The target was ClpS from Paracoccaceae, the adapter protein of the ATP-dependent Clp protease: MSEKVVLLPKTATRSAPARPALHRVLLVNDDFTPRDFVVTVLGAVFRMGPERARGVMLTAHRRGCCVVAVFTREVAETKAGQATAMGTRAGYPLRFTTEPEC

The starting binder was a nanobody: QVQLVETGGGLVQPGGSLRLSCTASGFTISSDFTTWYRQAPGKQRELVAVIHSDDNATNYTDSVRGRFTISRDNTKNMVYLQMNSLKPEDTAVYYCNVPGYDSWGQGTQVTVSS

The site was largely helical. Target residues Phe37, Thr40, Ala44, Val45, Met86 and Ala90 offered a mostly nonpolar surface, accompanied by polar Gln82 and the positive charges of Arg47, Lys79 and Arg89. The nanobody's CDR2 faced Ala44 and Arg47, its CDR1 reached Val45, Lys79 and Met86, and its CDR3 lay near Gln82 and Arg89, with framework residues covering much of the rest. I number each chain sequentially, without an antibody scheme. Every structure and outcome here came from a prediction model, and nothing was measured in a lab.

The first variant, His52Asp in CDR2, greatly raised predicted binding. The histidine had rested against the target's Ala44 and Arg47, hydrogen bonding to the backbone of the former and to the latter. Aspartate gave up Ala44 but formed a salt bridge with Arg47, and a full negative charge probably suited that arginine better. Elsewhere, the binder's Phe33 reached Ala44, Tyr37 met the target's Phe37, and Arg45 gained a backbone hydrogen bond to Tyr92. Binder Asp54 lost its own bridge to Arg47, and Gln44 lost a hydrogen bond. This became the best design so far.

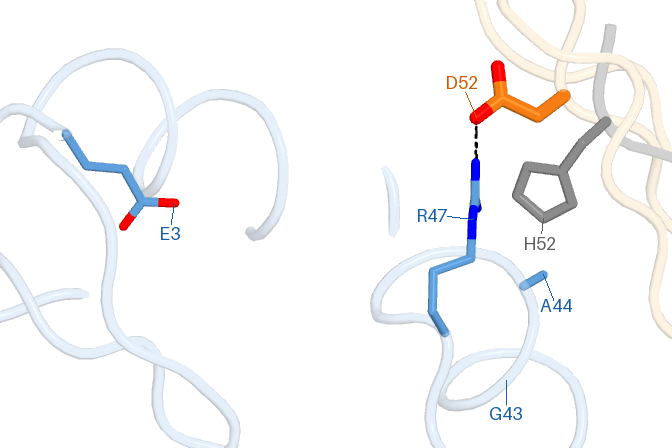
His52Asp is shown near target Gly43, Ala44 and Arg47, with the old side chain gray, the new one orange and target residues blue. Each close-up shows one of several predicted models, with close polar atoms joined by dashes; the discussion ignores those that don't recur across predictions.

For Val98Trp with Asp102Phe, both in CDR3, the predicted effect on binding was about null. Valine had made no steady contact, and tryptophan only grazed the target's Arg89. Phenylalanine lay against that arginine, which aspartate had just brushed. Aromatic rings can pair well with arginine, but the added contact brought no evident gain, and neither substitution was kept.

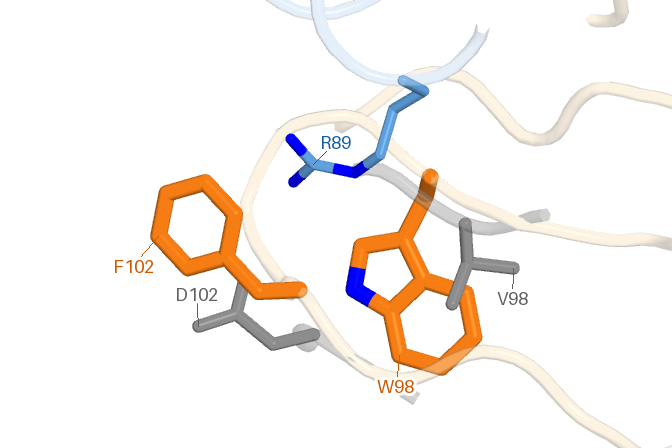
Val98Trp and Asp102Phe are shown with target Arg89.

Computed binding for Asp55Gly, in CDR2, was far weaker. Asp55 had formed a salt bridge with the target's Arg47, and without it the model could not place the binder reliably. Glycine removes the charge and loosens the backbone, and either could have mattered.

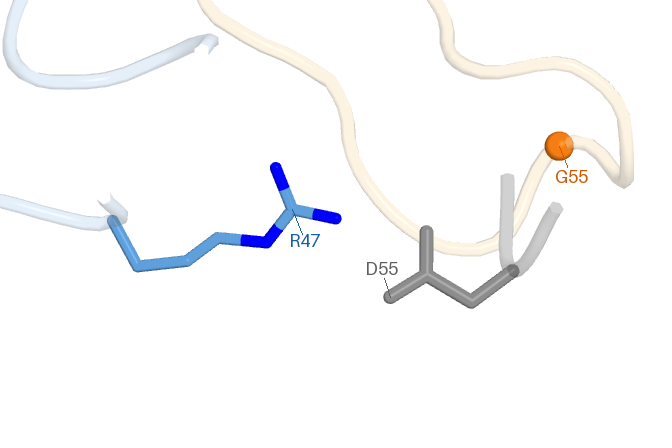
Asp55Gly is laid onto the earlier design's pose, beside target Arg47.

Asn56Asp in CDR2, together with Pro99Gly in CDR3, was expected to strengthen the complex. Position 56 had no steady contact before or after. Pro99 had none by this stage either, while glycine lightly touched the target's Arg89, and the binder's Asp32 gained contact with Gln82. Extra negative charge near a basic site may have helped, or a more flexible CDR3, but the two were never separated. Both were carried forward.

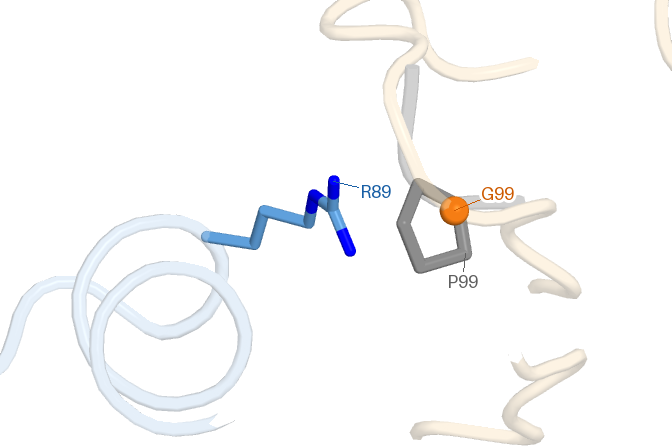
Pro99Gly is shown near target Arg89, with the old binder laid onto the new pose.

With Val50Thr in CDR2, predicted binding fell sharply. Valine had sat against the target's Ala44, and the variant had no dependable pose. Threonine is nearly the same shape but trades a methyl for a hydroxyl, so I suspect this spot tolerated polarity poorly.

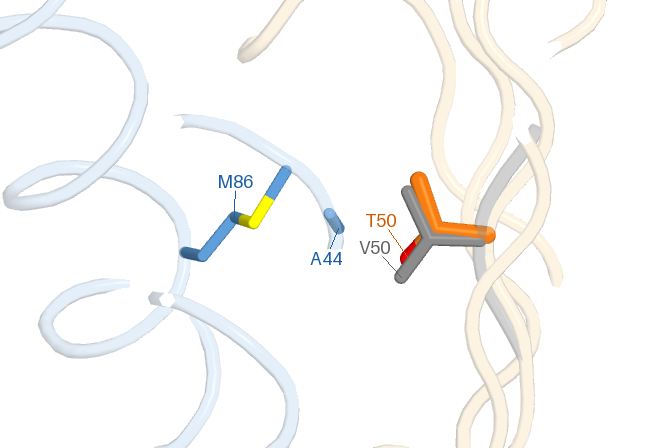
Val50Thr is laid onto the earlier pose, with target Ala44 and Met86.

Asp54Glu, in the same loop, kept predicted binding about steady. Position 54 had lost its bridge to the target's Arg47 when Asp52 arrived, and the longer glutamate found no lasting partner either. It was not kept.

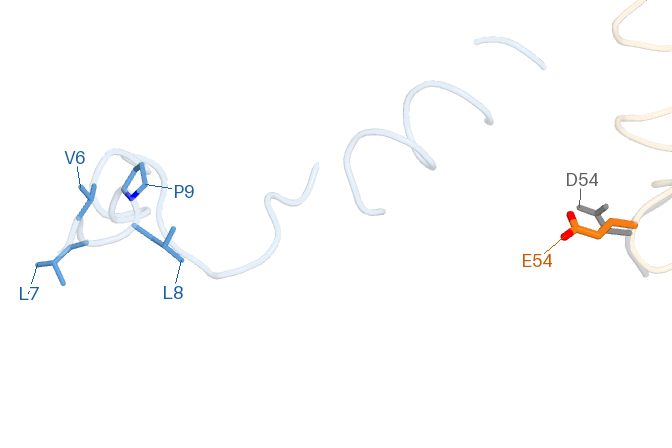
Asp54Glu is shown with target Val6, Leu7, Leu8 and Pro9.

The modelled effect of Asp54Gln was likewise negligible. Glutamine removed the charge and again made no steady contact, suggesting that this position no longer needed to be acidic. The best design so far stood.

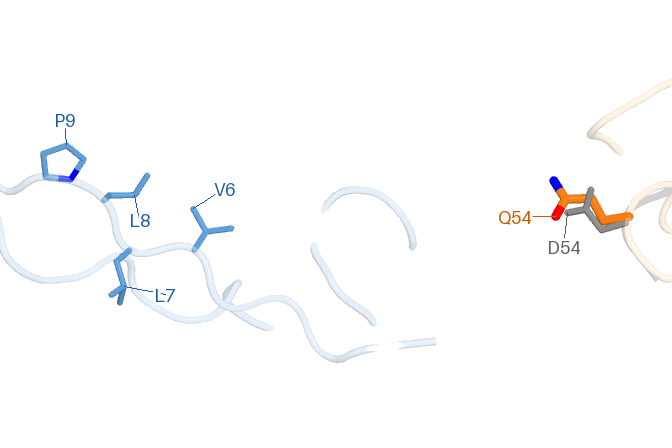
Asp54Gln is shown with target Val6 through Pro9.

For Ala57Trp, also in CDR2, the computation gave much weaker binding. Alanine had only skimmed the target's Arg47, and with tryptophan no convincing arrangement emerged. A light contact need not mean spare room, and the large ring may have crowded the loop where it met the arginine.

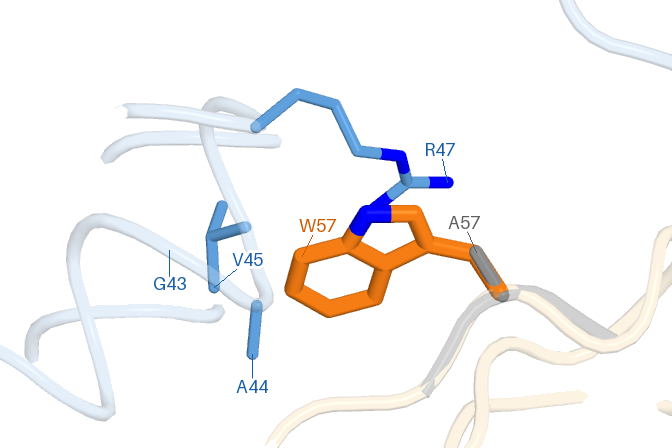
Ala57Trp is laid onto the earlier pose, with target Gly43, Ala44, Val45 and Arg47.

Asp32Leu in CDR1, with Asp52Glu in CDR2, was expected to weaken the complex severely. Asp32 had been touching and hydrogen bonding to the target's Gln82, and Asp52 had held Arg47. The variant's placement was uncertain. Leucine's side chain cannot hydrogen bond, and glutamate carries its charge farther out, so either or both could have been responsible.

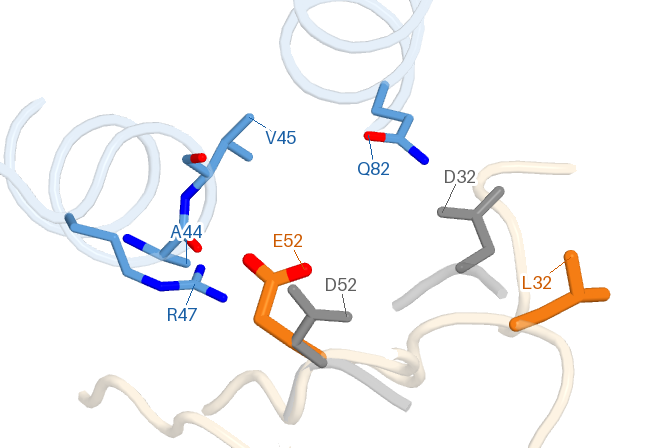
Asp32Leu and Asp52Glu are laid onto the earlier pose, with target Ala44, Val45, Arg47 and Gln82.

With Asp32Tyr and Asp54Glu in place, predicted binding dropped steeply, and the model settled on no trustworthy pose. Because Asp54Glu alone had been harmless, suspicion fell on the tyrosine, which replaced the small acidic partner of the target's Gln82 with a bulky ring.

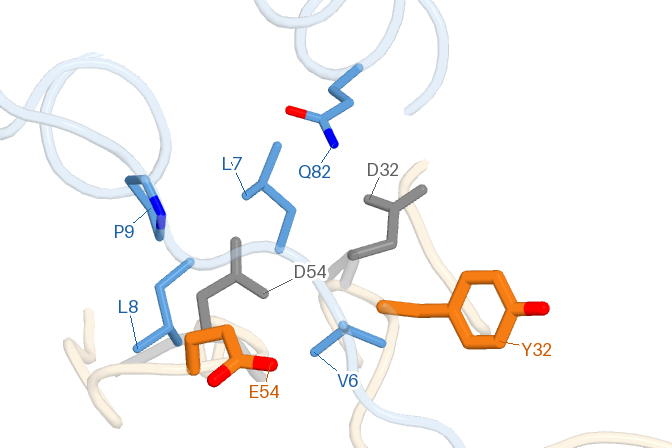
Asp32Tyr and Asp54Glu are laid onto the earlier pose, with target Gln82 and Val6 through Pro9.

Thr34Ser, in CDR1, raised predicted binding. Neither residue made steady contact with the target, so the effect was presumably indirect. The binder's Gly100 gained a backbone hydrogen bond to the target's Arg89, while Arg45 and Asn97 lost their hydrogen bonds to that residue and Leu47 lost touch with Met86. Those exchanges did not clearly explain the gain. This became the best design so far.

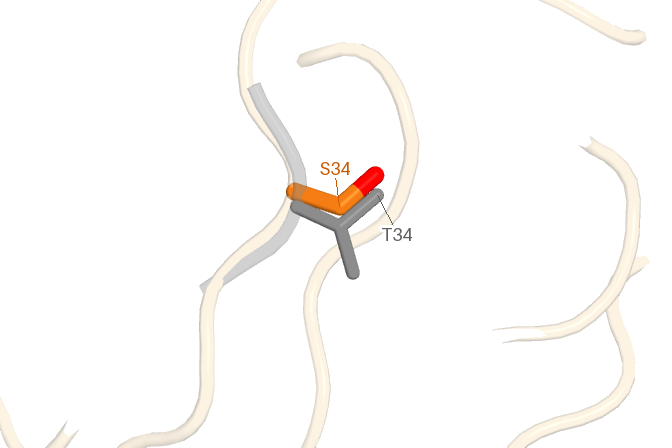
Thr34Ser is shown with no target residue close enough to be drawn.

The predicted effect of Val50Gln was strongly unfavorable. Valine's contact with the target's Ala44 gave way to an unresolved pose. Glutamine and threonine differ in size but are both polar, which supported the inference that this position needed a nonpolar side chain.

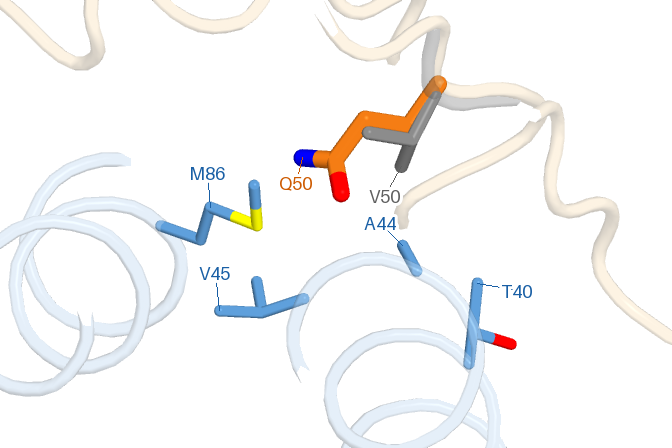
Val50Gln is laid onto the earlier pose, with target Thr40, Ala44, Val45 and Met86.

Computed binding for Phe33Ile, in CDR1, was far weaker. The phenylalanine had nestled against the target's Ala44, Val45, Gln82 and Met86, and isoleucine left the model unsure how the binder sat. Being hydrophobic was apparently not enough, as a shorter, branched side chain probably could not span the surface that the flat ring covered.

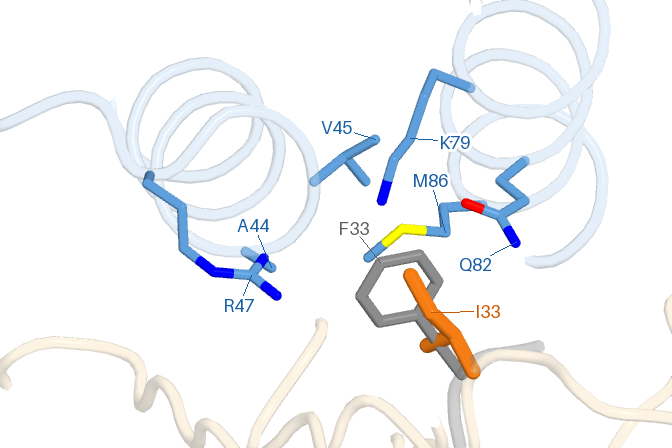
Phe33Ile is shown with target Ala44, Val45, Arg47, Lys79, Gln82 and Met86.

Asp55Arg was expected to weaken the complex greatly. It put a positive charge where the salt bridge to the target's Arg47 had been, and no reliable pose remained. Repulsion may have contributed, but what arginine and the earlier glycine shared was the loss of the carboxylate.

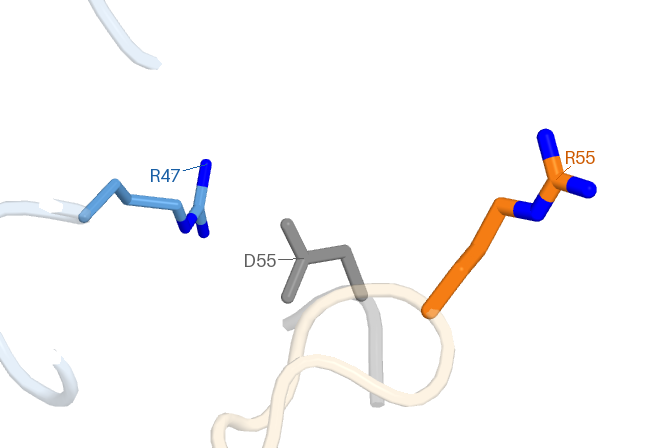
Asp55Arg is shown beside target Arg47.

With Ala57Tyr, predicted binding fell a long way. Alanine's glancing contact with the target's Arg47 was replaced by a complex the model could not pin down. As with tryptophan, bulk was the likeliest cause.

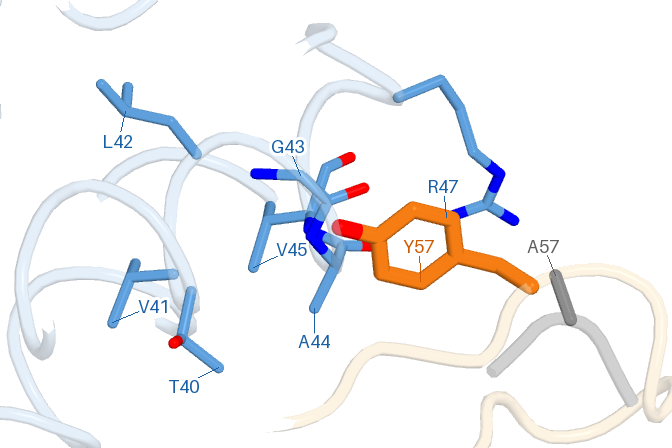
Ala57Tyr is laid onto the earlier pose, with target Thr40 through Val45 and Arg47.

Asp32Tyr combined with Phe33Ile sharply lowered predicted binding. The pair changed both the hydrogen-bonding partner of the target's Gln82 and the ring over Val45 and Met86, and the pose became doubtful. Phe33Ile had done as much alone, so this told us little about the tyrosine, except that it did not make up for the missing ring next door.

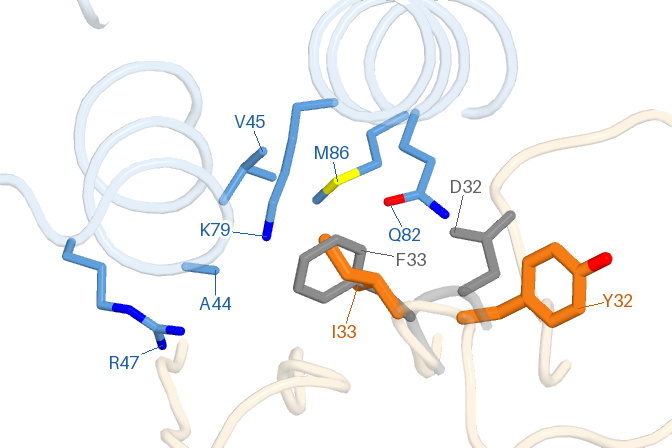
Asp32Tyr and Phe33Ile are shown with target Ala44, Val45, Arg47, Lys79, Gln82 and Met86.

For Asp102Glu, in CDR3, the predicted effect was essentially null. Asp102 had by now formed a salt bridge with the target's Arg89, whereas glutamate made only faint contact. That bridge therefore seemed to contribute little, and the substitution was not kept.

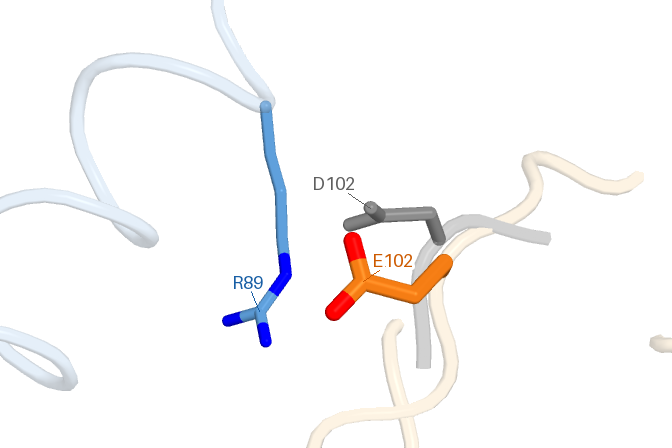
Asp102Glu is shown beside target Arg89.

The best design overall carried Thr34Ser, His52Asp, Asn56Asp and Pro99Gly. It had a confidently modelled interface and was predicted to bind far better than the start: QVQLVETGGGLVQPGGSLRLSCTASGFTISSDFSTWYRQAPGKQRELVAVIDSDDDATNYTDSVRGRFTISRDNTKNMVYLQMNSLKPEDTAVYYCNVGGYDSWGQGTQVTVSS

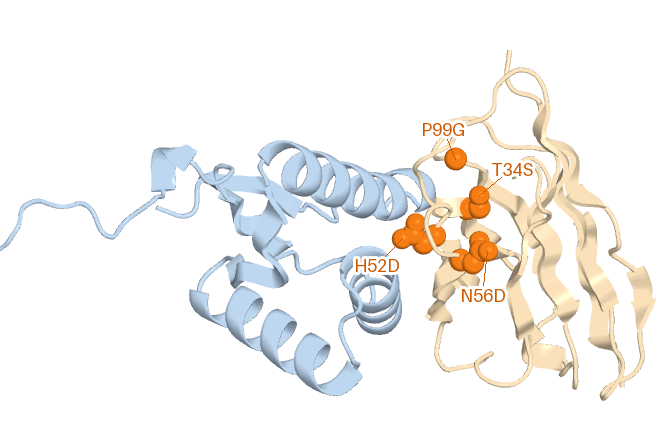
The whole final complex is shown with the target pale blue, the binder pale orange and the side chains that differ from the start as orange spheres.

So what did this target want? The predictions favored acidic side chains around its Arg47, supplied by binder Asp52 and Asp55, with a small residue at 57. Over its Ala44, Val45 and Met86 they favored nonpolar coverage, with an aromatic ring at binder position 33 and valine at 50. Asp32 appeared worth keeping for its hydrogen bond to Gln82, although it was never changed alone. Binder framework residues Tyr37, Gln44, Arg45, Leu47 and Trp104 covered the target's Phe37, Thr40, Arg89, Ala90 and Tyr92, but went untested.

The predictions also favored serine at binder position 34 and the pair of Asp56 and Gly99, all with little or no direct contact, while positions 54, 98 and 102 tolerated what was tried without gain. They argued against polar residues at 50, large rings at 57, losing the acid at 55, and trading the ring at 33 for a branched side chain.